Researcher: The target is the Tol-pal system-associated acyl-CoA thioesterase from Pseudomonadota: MPAHQFPVRVYYEDTDHGGVVYHANYLKFMERARTEFMRSRGVELDQCEAQFDVIFAVTTAHVHFIKPARFNELLTVHTSIKKCAGARIYFEQRISRQHADEPPCELIHADITVASISRHGAVRRIPQQLQQCLTT

The starting nanobody, numbered sequentially along its chain, is: EVQLVESGGGLVQPGGSLRLSCAASGFTGTLESMAWFRQAPGKEREFVAESVSSAAFIYGASVVGRFTMSRDDSKNTVYLQMNSLRAEDTAVYYCAANIRDRSGIRYRYWGQGTLVTVSS

The two are predicted to dock like this:
């Protein structure tokens, strides 16, 4: 299945004094991309909470930093699901940049696991309706 | 005054392991993240690993699968478990901390460094 793509422009607020994106901000870009991935599959996170008492919390994020992103670059966050099982969703995410007349350059590769939990932190199985949206 | 104290460096044979630690103290703002960098002779400083939360760790591509970072928030301490060490891992390893002061300005502080030598 082709990965979902989400564009992100790097602004000064994302960068340190040298114009390089703070590492924590790559996690923010990937979080936005996961939210839009879910939306593209018909899953609105606020509705998940309201209808199923389910929110998704990151339990692990293992990020491989390859090359930095810099101010004013246009990035693409690629998101796909490796596996959706029980109370967990295993995402694979990559961040690339495209300069005109060059091949895309990979900057970040990440494995991110989220858990389906109640508002109060109790583990919840992913509702079947949501699993069907995410795997089709 | 902000202090970052590294320890655990030393001489090790290729294929060996070392565990580095770095404790942060003396800050009045918010400790946002802690990281490891390294600098080999004649080279630019290279990112090694960063802990941005208890669940989120970022690794440089050259160390992925060999180095593991962990943290103890009760001690404001991070650890770097270095396995399968190679000669190219020889460097001074620096701890860094990103701290946001009470005015909201983020500063990066550096430790003194600890030397890791991988040699037979």
């Amino acid at each position: 299945m082709p990965a979902h793509q989400f564009p992100v422009r790097v602004y000064y607020e994302d960068t340190d004094h040298g114009g390089v994106v703070y590492h924590a901000n790559y996690l923010k870009f990937m979080e936005r991309a996961r939210t839009e991935f879910m939306r593209s599959r018909g899953v609105e996170l606020d509705q998940c909470e309201a209808q199923f008492d389910v929110i998704f919390a990151v339990t692990t994020a293992h990020v491989h930093f390859i090359k930095p992103a810099r101010f004013n670059e246009l990035l693409t966050v690629h998101t796909s699901i490796k596996k959706c099982a029980g109370a967990r969703i295993y995402f694979e995410q990559r961040i690339s940049r495209q300069h005109a007349d060059e091949p895309p350059c990979e900057l970040i590769h990440a494995d991110i696991t989220v858990a389906s939990i109640s508002r109060h932190g109790a583990v919840r199985r992913i509702p079947q309706q949501l699993q069907q949206c995410l795997t089709t | 005054e902000v202090q970052l104290v590294e320890s655990g460096g030393g001489l090790v044979q290729p294929g060996g392991s070392l565990r580095l630690s770095c404790a942060a103290s003396g800050f009045t703002g918010t400790l946002e993240s802690m990281a490891w960098f390294r600098q080999a002779p004649g080279k630019e400083r290279e990112f090694v690993a960063e802990s941005v939360s208890s669940a989120a760790f970022i690794y440089g591509a050259s160390v992925v699968g060999r180095f593991t970072m962990s943290r103890d928030d009760s001690k404001n301490t991070v650890y770097l478990q270095m396995n399968s060490l190679r000669a190219e891992d020889t460097a001074v390893y620096y701890c860094a901390a990103n701290i946001r002061d009470r005015s909201g300005i983020r500063y990066r502080y550096w430790g003194q460094g600890t030397l890791v030598t991988v040699s037979s």

Modeller: Every structure and every effect on binding here is a computer prediction, not a measurement.

Researcher: The first round is I58Y, in the nanobody's CDR2. What happens?

Modeller: Predicted binding is greatly reduced. The original isoleucine rests against target H23, in a helix, and target V63, in a strand. With tyrosine there is no reliable placement of the nanobody, so no new contacts can be read. The starting design remains the template.

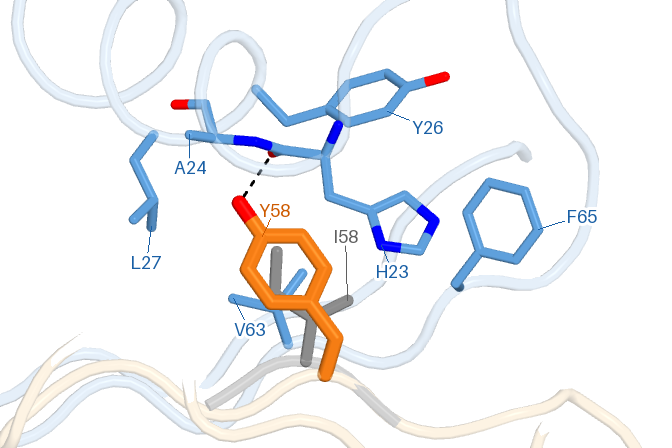
I58Y is shown near target H23, Y26, L27 and V63, with the old side chain gray, the new one orange and target residues blue. Dashes in these pictures mark polar contacts in a single prediction; only those that persist from model to model count as bonds in the text.

Researcher: What about I58F?

Modeller: It is predicted to stabilize the complex greatly, and it becomes the template. Phenylalanine keeps target H23 and V63 and also reaches Y26 and L27 on the helix. Elsewhere, binder A56 meets target L27 and binder Y59 hydrogen-bonds to target H62, while binder F47 loses target F65. The ring seems to fill a largely nonpolar pocket, where tyrosine's extra hydroxyl may lack room or a partner.

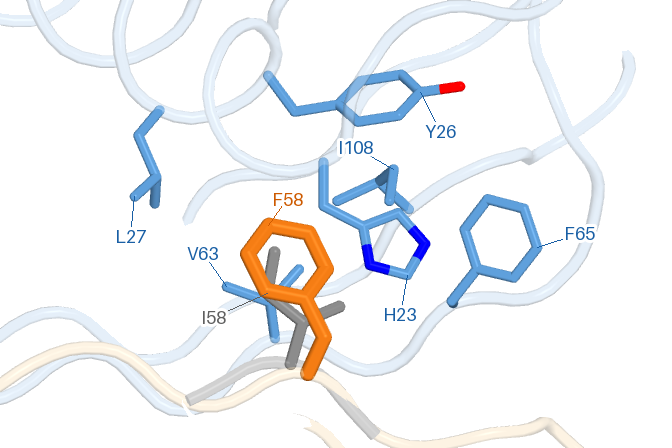
I58F is shown among target H23, Y26, L27, V63, F65 and I108.

Researcher: How does F58R fare?

Modeller: Predicted binding falls sharply. The ring's contacts with the target helix and strand give way to an uncertain docking arrangement. Arginine is long, flexible and charged, and burying it among those side chains would probably be costly. The template keeps F58.

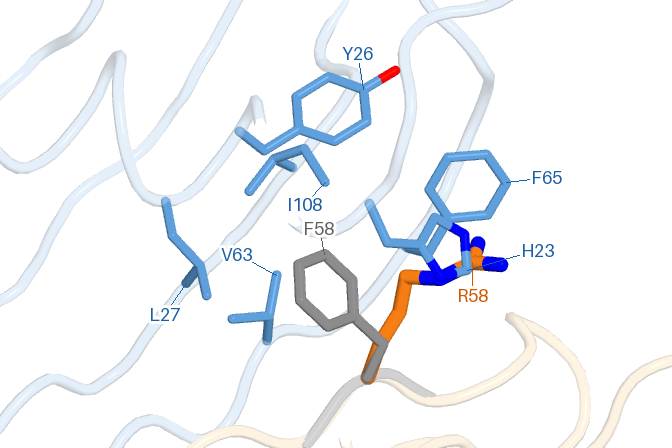
F58R is laid onto the earlier design's pose, beside target H23, Y26, L27 and V63.

Researcher: What does A55P do, also in CDR2?

Modeller: It is predicted to destabilize the complex, so alanine stays. Binder A55 touches target T59 and makes a backbone hydrogen bond with target A61. Proline keeps both and adds target V58 and T60, so the contacts don't explain the loss. Its ring may restrict the backbone unfavorably.

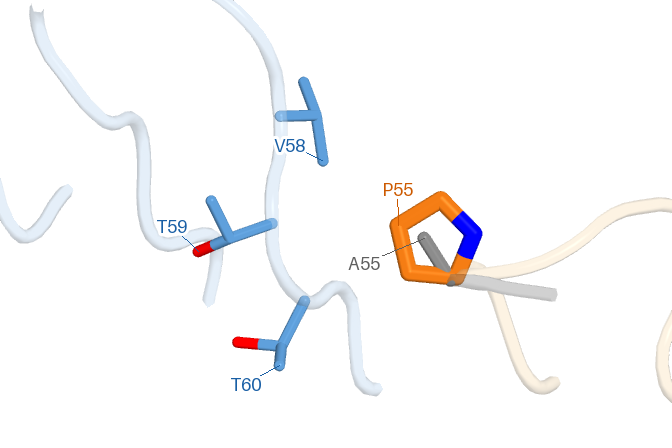
A55P is shown with target V58, T59 and T60.

Researcher: And the CDR2 pair F57L/F58Y?

Modeller: Predicted binding is much reduced, and neither edit is kept. In the template, binder F57 lies against target H62 and bonds through its backbone to target A61 and V63, while binder F58 fills the pocket. The variant cannot be placed with confidence. The first round's design differs from this one only by retaining F57, so tyrosine appears sufficient for the loss, and leucine's effect is unknown.

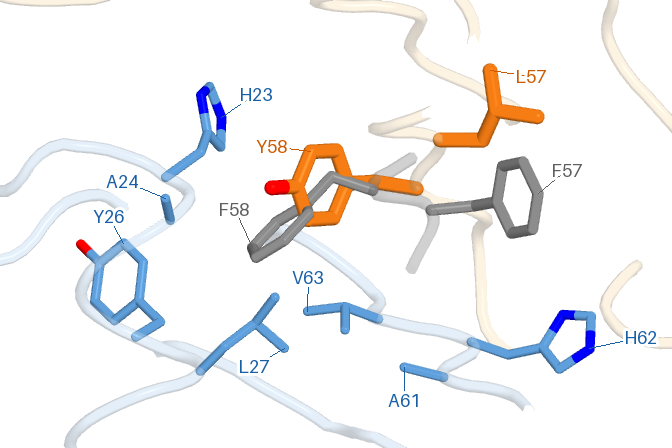
F57L/F58Y is shown with target H23, Y26, L27, A61, H62 and V63.

Researcher: What comes of F58H?

Modeller: A large destabilization is predicted, and F58 stays. Where phenylalanine nestles against target H23, Y26, L27 and V63, histidine yields no dependable complex. Its ring is smaller and more polar, which suggests that being flat and aromatic is not enough here.

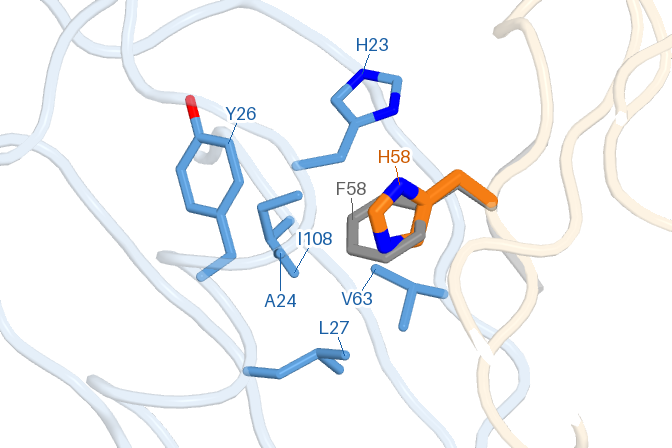
F58H is laid onto the earlier design's pose, near target H23, Y26, L27 and V63.

Researcher: How about A56P in CDR2?

Modeller: Predicted binding drops steeply, leaving the template as it is. Alanine touches target L27, whereas the proline variant has no trustworthy position on the target. Binder residues 55 and 57 both hydrogen-bond to the target backbone, so a proline between them may distort that pairing.

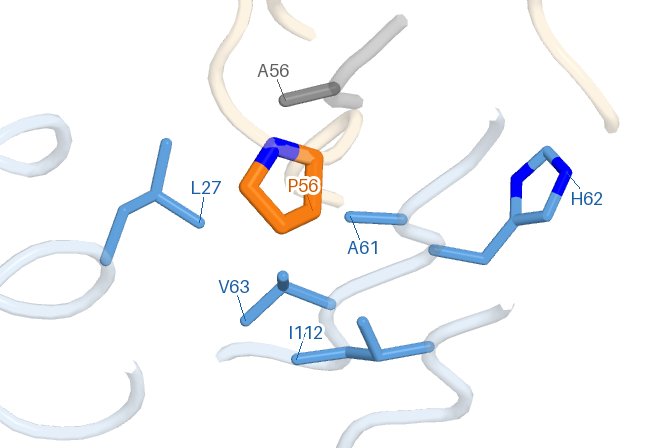
A56P is laid onto the earlier design's pose, near target L27, A61, H62 and V63.

Researcher: This round combines A55V/Y59L, both in CDR2. What is the result?

Modeller: Predicted binding is improved, and both edits enter the template. Valine keeps alanine's contact with target T59 and its backbone bond to target A61. Leucine gives up tyrosine's packing and hydrogen bond with target H62 but retains the backbone bonds to target V63 and F65. Binder F47 also regains target F65. Valine's preference for extended backbones could help, but neither edit can be credited alone.

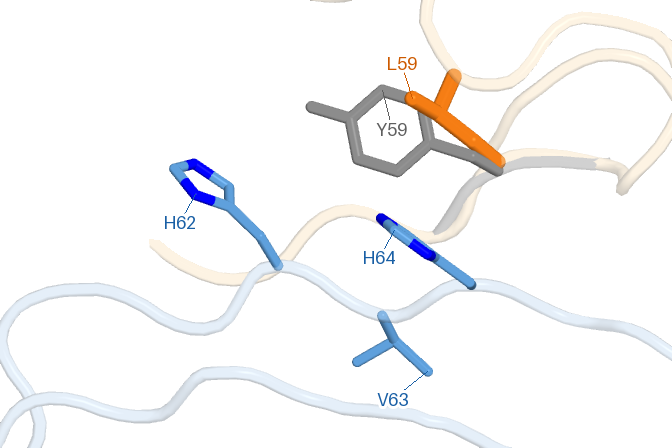
Y59L is shown beside target H62, V63 and H64.

Researcher: What about N98L, in CDR3?

Modeller: This edit is predicted to stabilize the complex and is carried forward. Asparagine has no persistent target contact, whereas leucine lies against target Y22, in a loop. A nonpolar side chain plausibly suits that aromatic ring better than an amide does. Binder E50 and V52 also gain packing against target H23, and V52 against target A24, while binder F57 loses target H62.

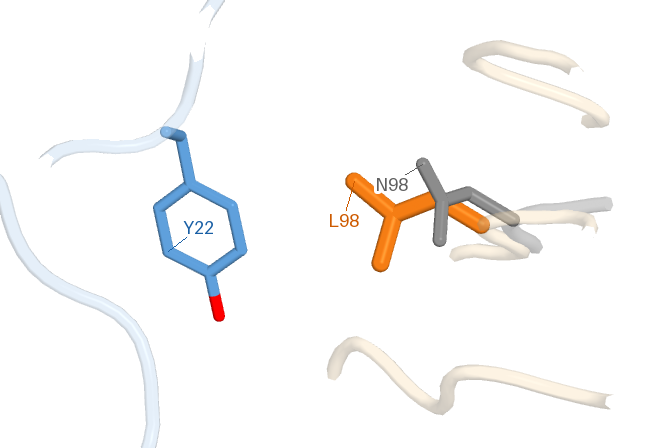
N98L is shown with target Y22.

Researcher: Back in CDR2, what does F57V do?

Modeller: Predicted binding is essentially unchanged, so the template keeps F57. Valine makes the same backbone hydrogen bonds to target A61 and V63. Binder A56 gains contact with target L27, and binder V52 loses target H23. Position 57 seems to work mainly through its backbone, with no need for a ring.

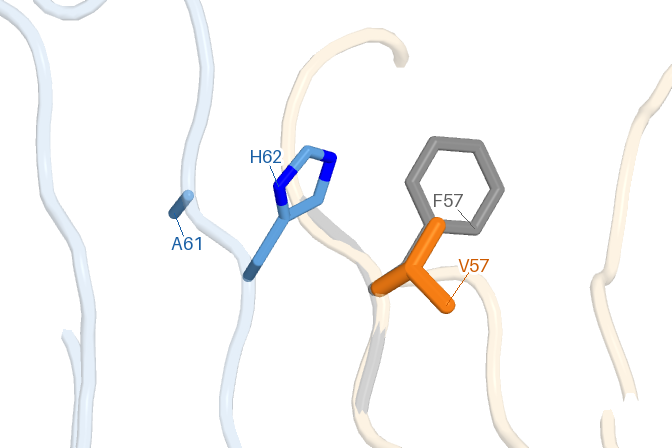
F57V is shown beside target A61 and H62.

Researcher: And V55P/A56I, in the same loop?

Modeller: Together they are predicted to destabilize the complex severely, and both are dropped. Valine's packing against target T59 and backbone bond to target A61 give way to glancing contacts from proline. Isoleucine presses on target L27 and A61, which alanine only grazes. The added bulk might push the strands apart, but proline is also unfavorable in an earlier template, so the blame cannot be divided.

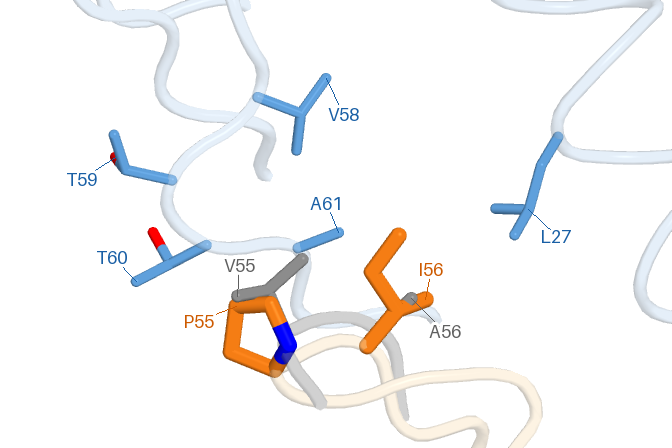
V55P/A56I is shown with target L27, V58, T59, T60 and A61.

Researcher: How does L59W in CDR2 compare?

Modeller: It leaves predicted binding about the same, and L59 stays. Both residues make backbone hydrogen bonds with target V63 and F65, and the large indole adds no steady contact. This position appears to tolerate quite different side-chain sizes as long as the backbone pairing holds.

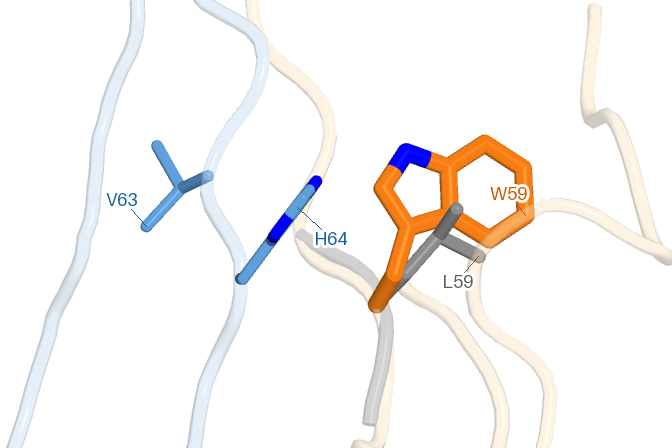
L59W is shown near target V63 and H64.

Researcher: What happens with F57K?

Modeller: Predicted binding is reduced, so the edit is set aside. The backbone bonds to target A61 and V63 persist, binder A56 gains target L27, and binder V52 loses target H23. Valine produces the same shifts without a penalty, so contacts don't account for the difference. A hydrophobic, strand-favoring residue may suit this spot better than a flexible, charged one.

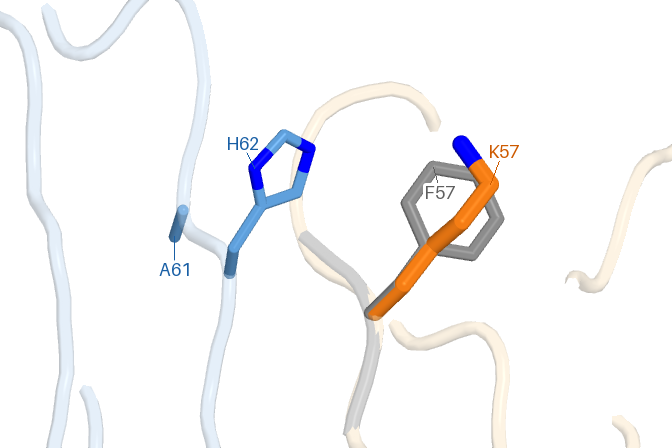
F57K is shown beside target A61 and H62.

Researcher: What is the effect of L98P in CDR3?

Modeller: Little change in binding is predicted, and the template retains leucine. Proline also lies against target Y22. Binder S33 and E50 gain hydrogen bonds to that tyrosine, and E50 packs against it, while binder R106 loses it. Binder E50 and V52 also lose their packing with target H23. These gains and losses may roughly cancel.

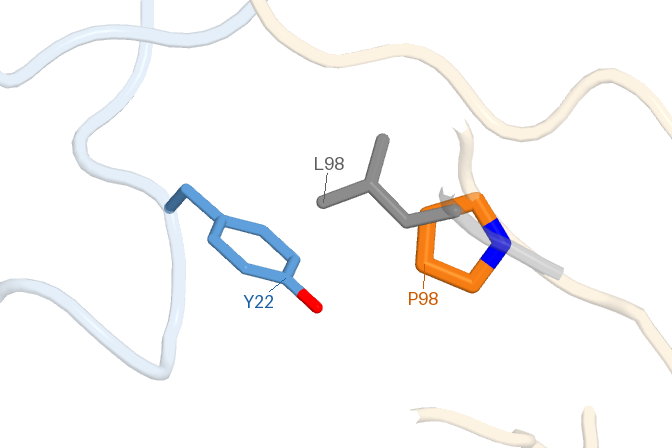
L98P is shown with target Y22.

Researcher: And F58M, in CDR2?

Modeller: Predicted binding is far weaker, so F58 remains. In this template, phenylalanine touches target H23, Y26, L27, V63 and I108. Methionine reaches much the same surface, trading target L27 for F65. Hydrophobicity alone seems insufficient, and the pocket probably favors the shape and rigidity of a phenyl ring.

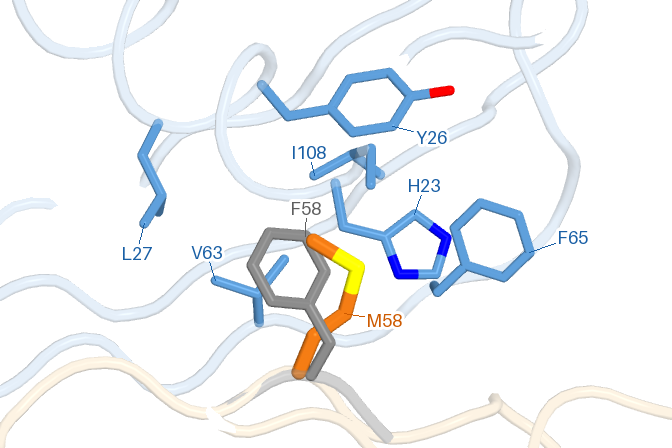
F58M is shown among target H23, Y26, L27, V63, F65 and I108.

Researcher: What does V52W do, earlier in CDR2?

Modeller: It is predicted to destabilize the complex strongly, and valine is kept. Tryptophan touches target H23 and A24 just as valine does, and binder F57 regains target H62. However, binder L98 and R106 both lose target Y22. The bulky ring may hold CDR3 away from that loop.

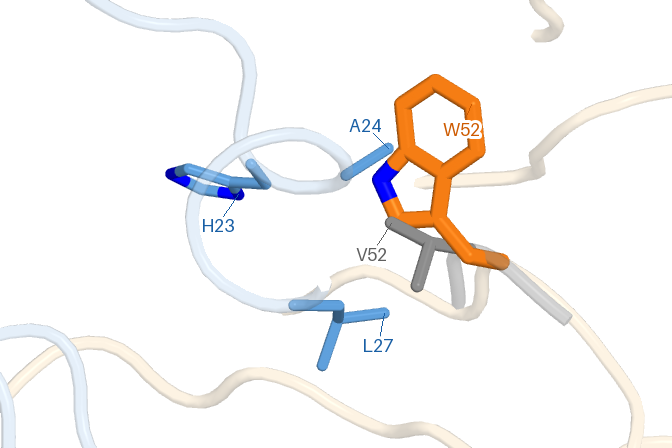
V52W is shown near target H23, A24 and L27.

Researcher: How about E50D/R106F, in CDR2 and CDR3?

Modeller: The pair reduces predicted binding and is not adopted. Aspartate keeps glutamate's hydrogen bond and packing with target H23, phenylalanine replaces arginine against target Y22, and binder F58 gains target F65. These contacts offer no clear explanation. The shorter acid, the lost positive charge or both could be responsible.

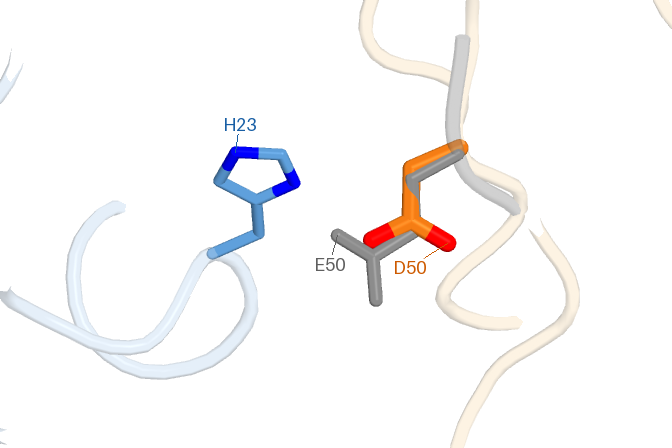
E50D is shown with target H23.

Researcher: What comes of V55L in CDR2?

Modeller: Leucine is predicted to destabilize the complex, so V55 stays. Both residues touch target T59 and make the backbone bond to target A61, which leaves the cause open. Valine is more compact and branches closer to the backbone, which may better support a strand-like shape.

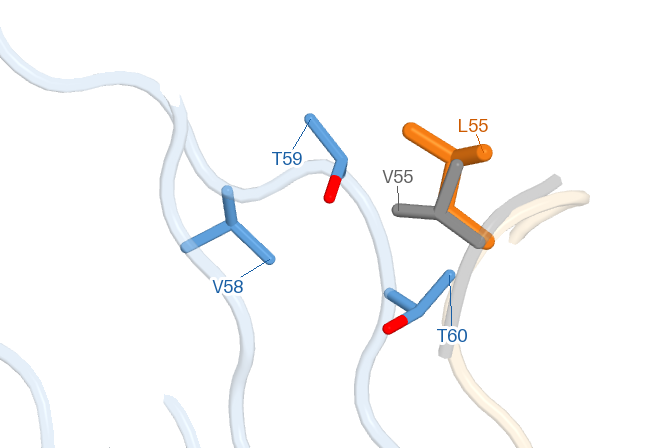
V55L is shown beside target V58, T59 and T60.

Researcher: Which design is best overall?

Modeller: The template carrying A55V/I58F/Y59L/N98L. Its predicted binding is greatly improved over the start, and its interface is modelled with confidence.

Its sequence is: EVQLVESGGGLVQPGGSLRLSCAASGFTGTLESMAWFRQAPGKEREFVAESVSSVAFFLGASVVGRFTMSRDDSKNTVYLQMNSLRAEDTAVYYCAALIRDRSGIRYRYWGQGTLVTVSS

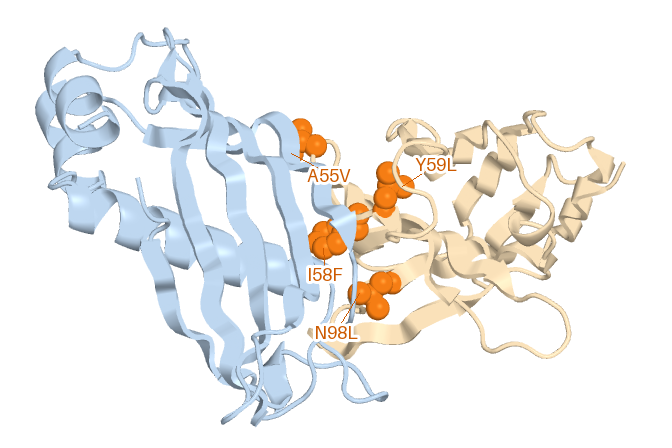
The whole final complex is shown with the target pale blue, the binder pale orange and the side chains that differ from the start as orange spheres.

Researcher: What does this target want from a binder?

Modeller: The predictions favor a backbone that pairs with the target strand at A61, V63 and F65, using binder residues 55, 57, 59 and 61. They also favor phenylalanine at binder position 58, seated among target H23, Y26, L27, V63 and I108. Isoleucine, methionine, tyrosine, histidine and arginine all give much weaker predicted binding there.

Around that anchor, the favored binder has valine at 55, although its gain comes jointly with L59, and alanine at 56. Position 57 accepts phenylalanine or valine, and 59 accepts leucine or tryptophan. A nonpolar residue at 98, leucine or proline, covers target Y22. In the best design, binder R106 shares that tyrosine, binder E50 hydrogen-bonds to target H23, and binder V52 fits against target H23 and A24. The binder's framework also takes part, with F47 against target H23 and F65, A61 against target I66 and V64 against target H64, though no round varies these.

The predictions argue against proline at binder position 55 or 56, leucine at 55, lysine at 57, tryptophan at 52 and the E50D/R106F pair. They favor keeping the strand paired, the phenyl ring in its pocket and CDR3 against target Y22.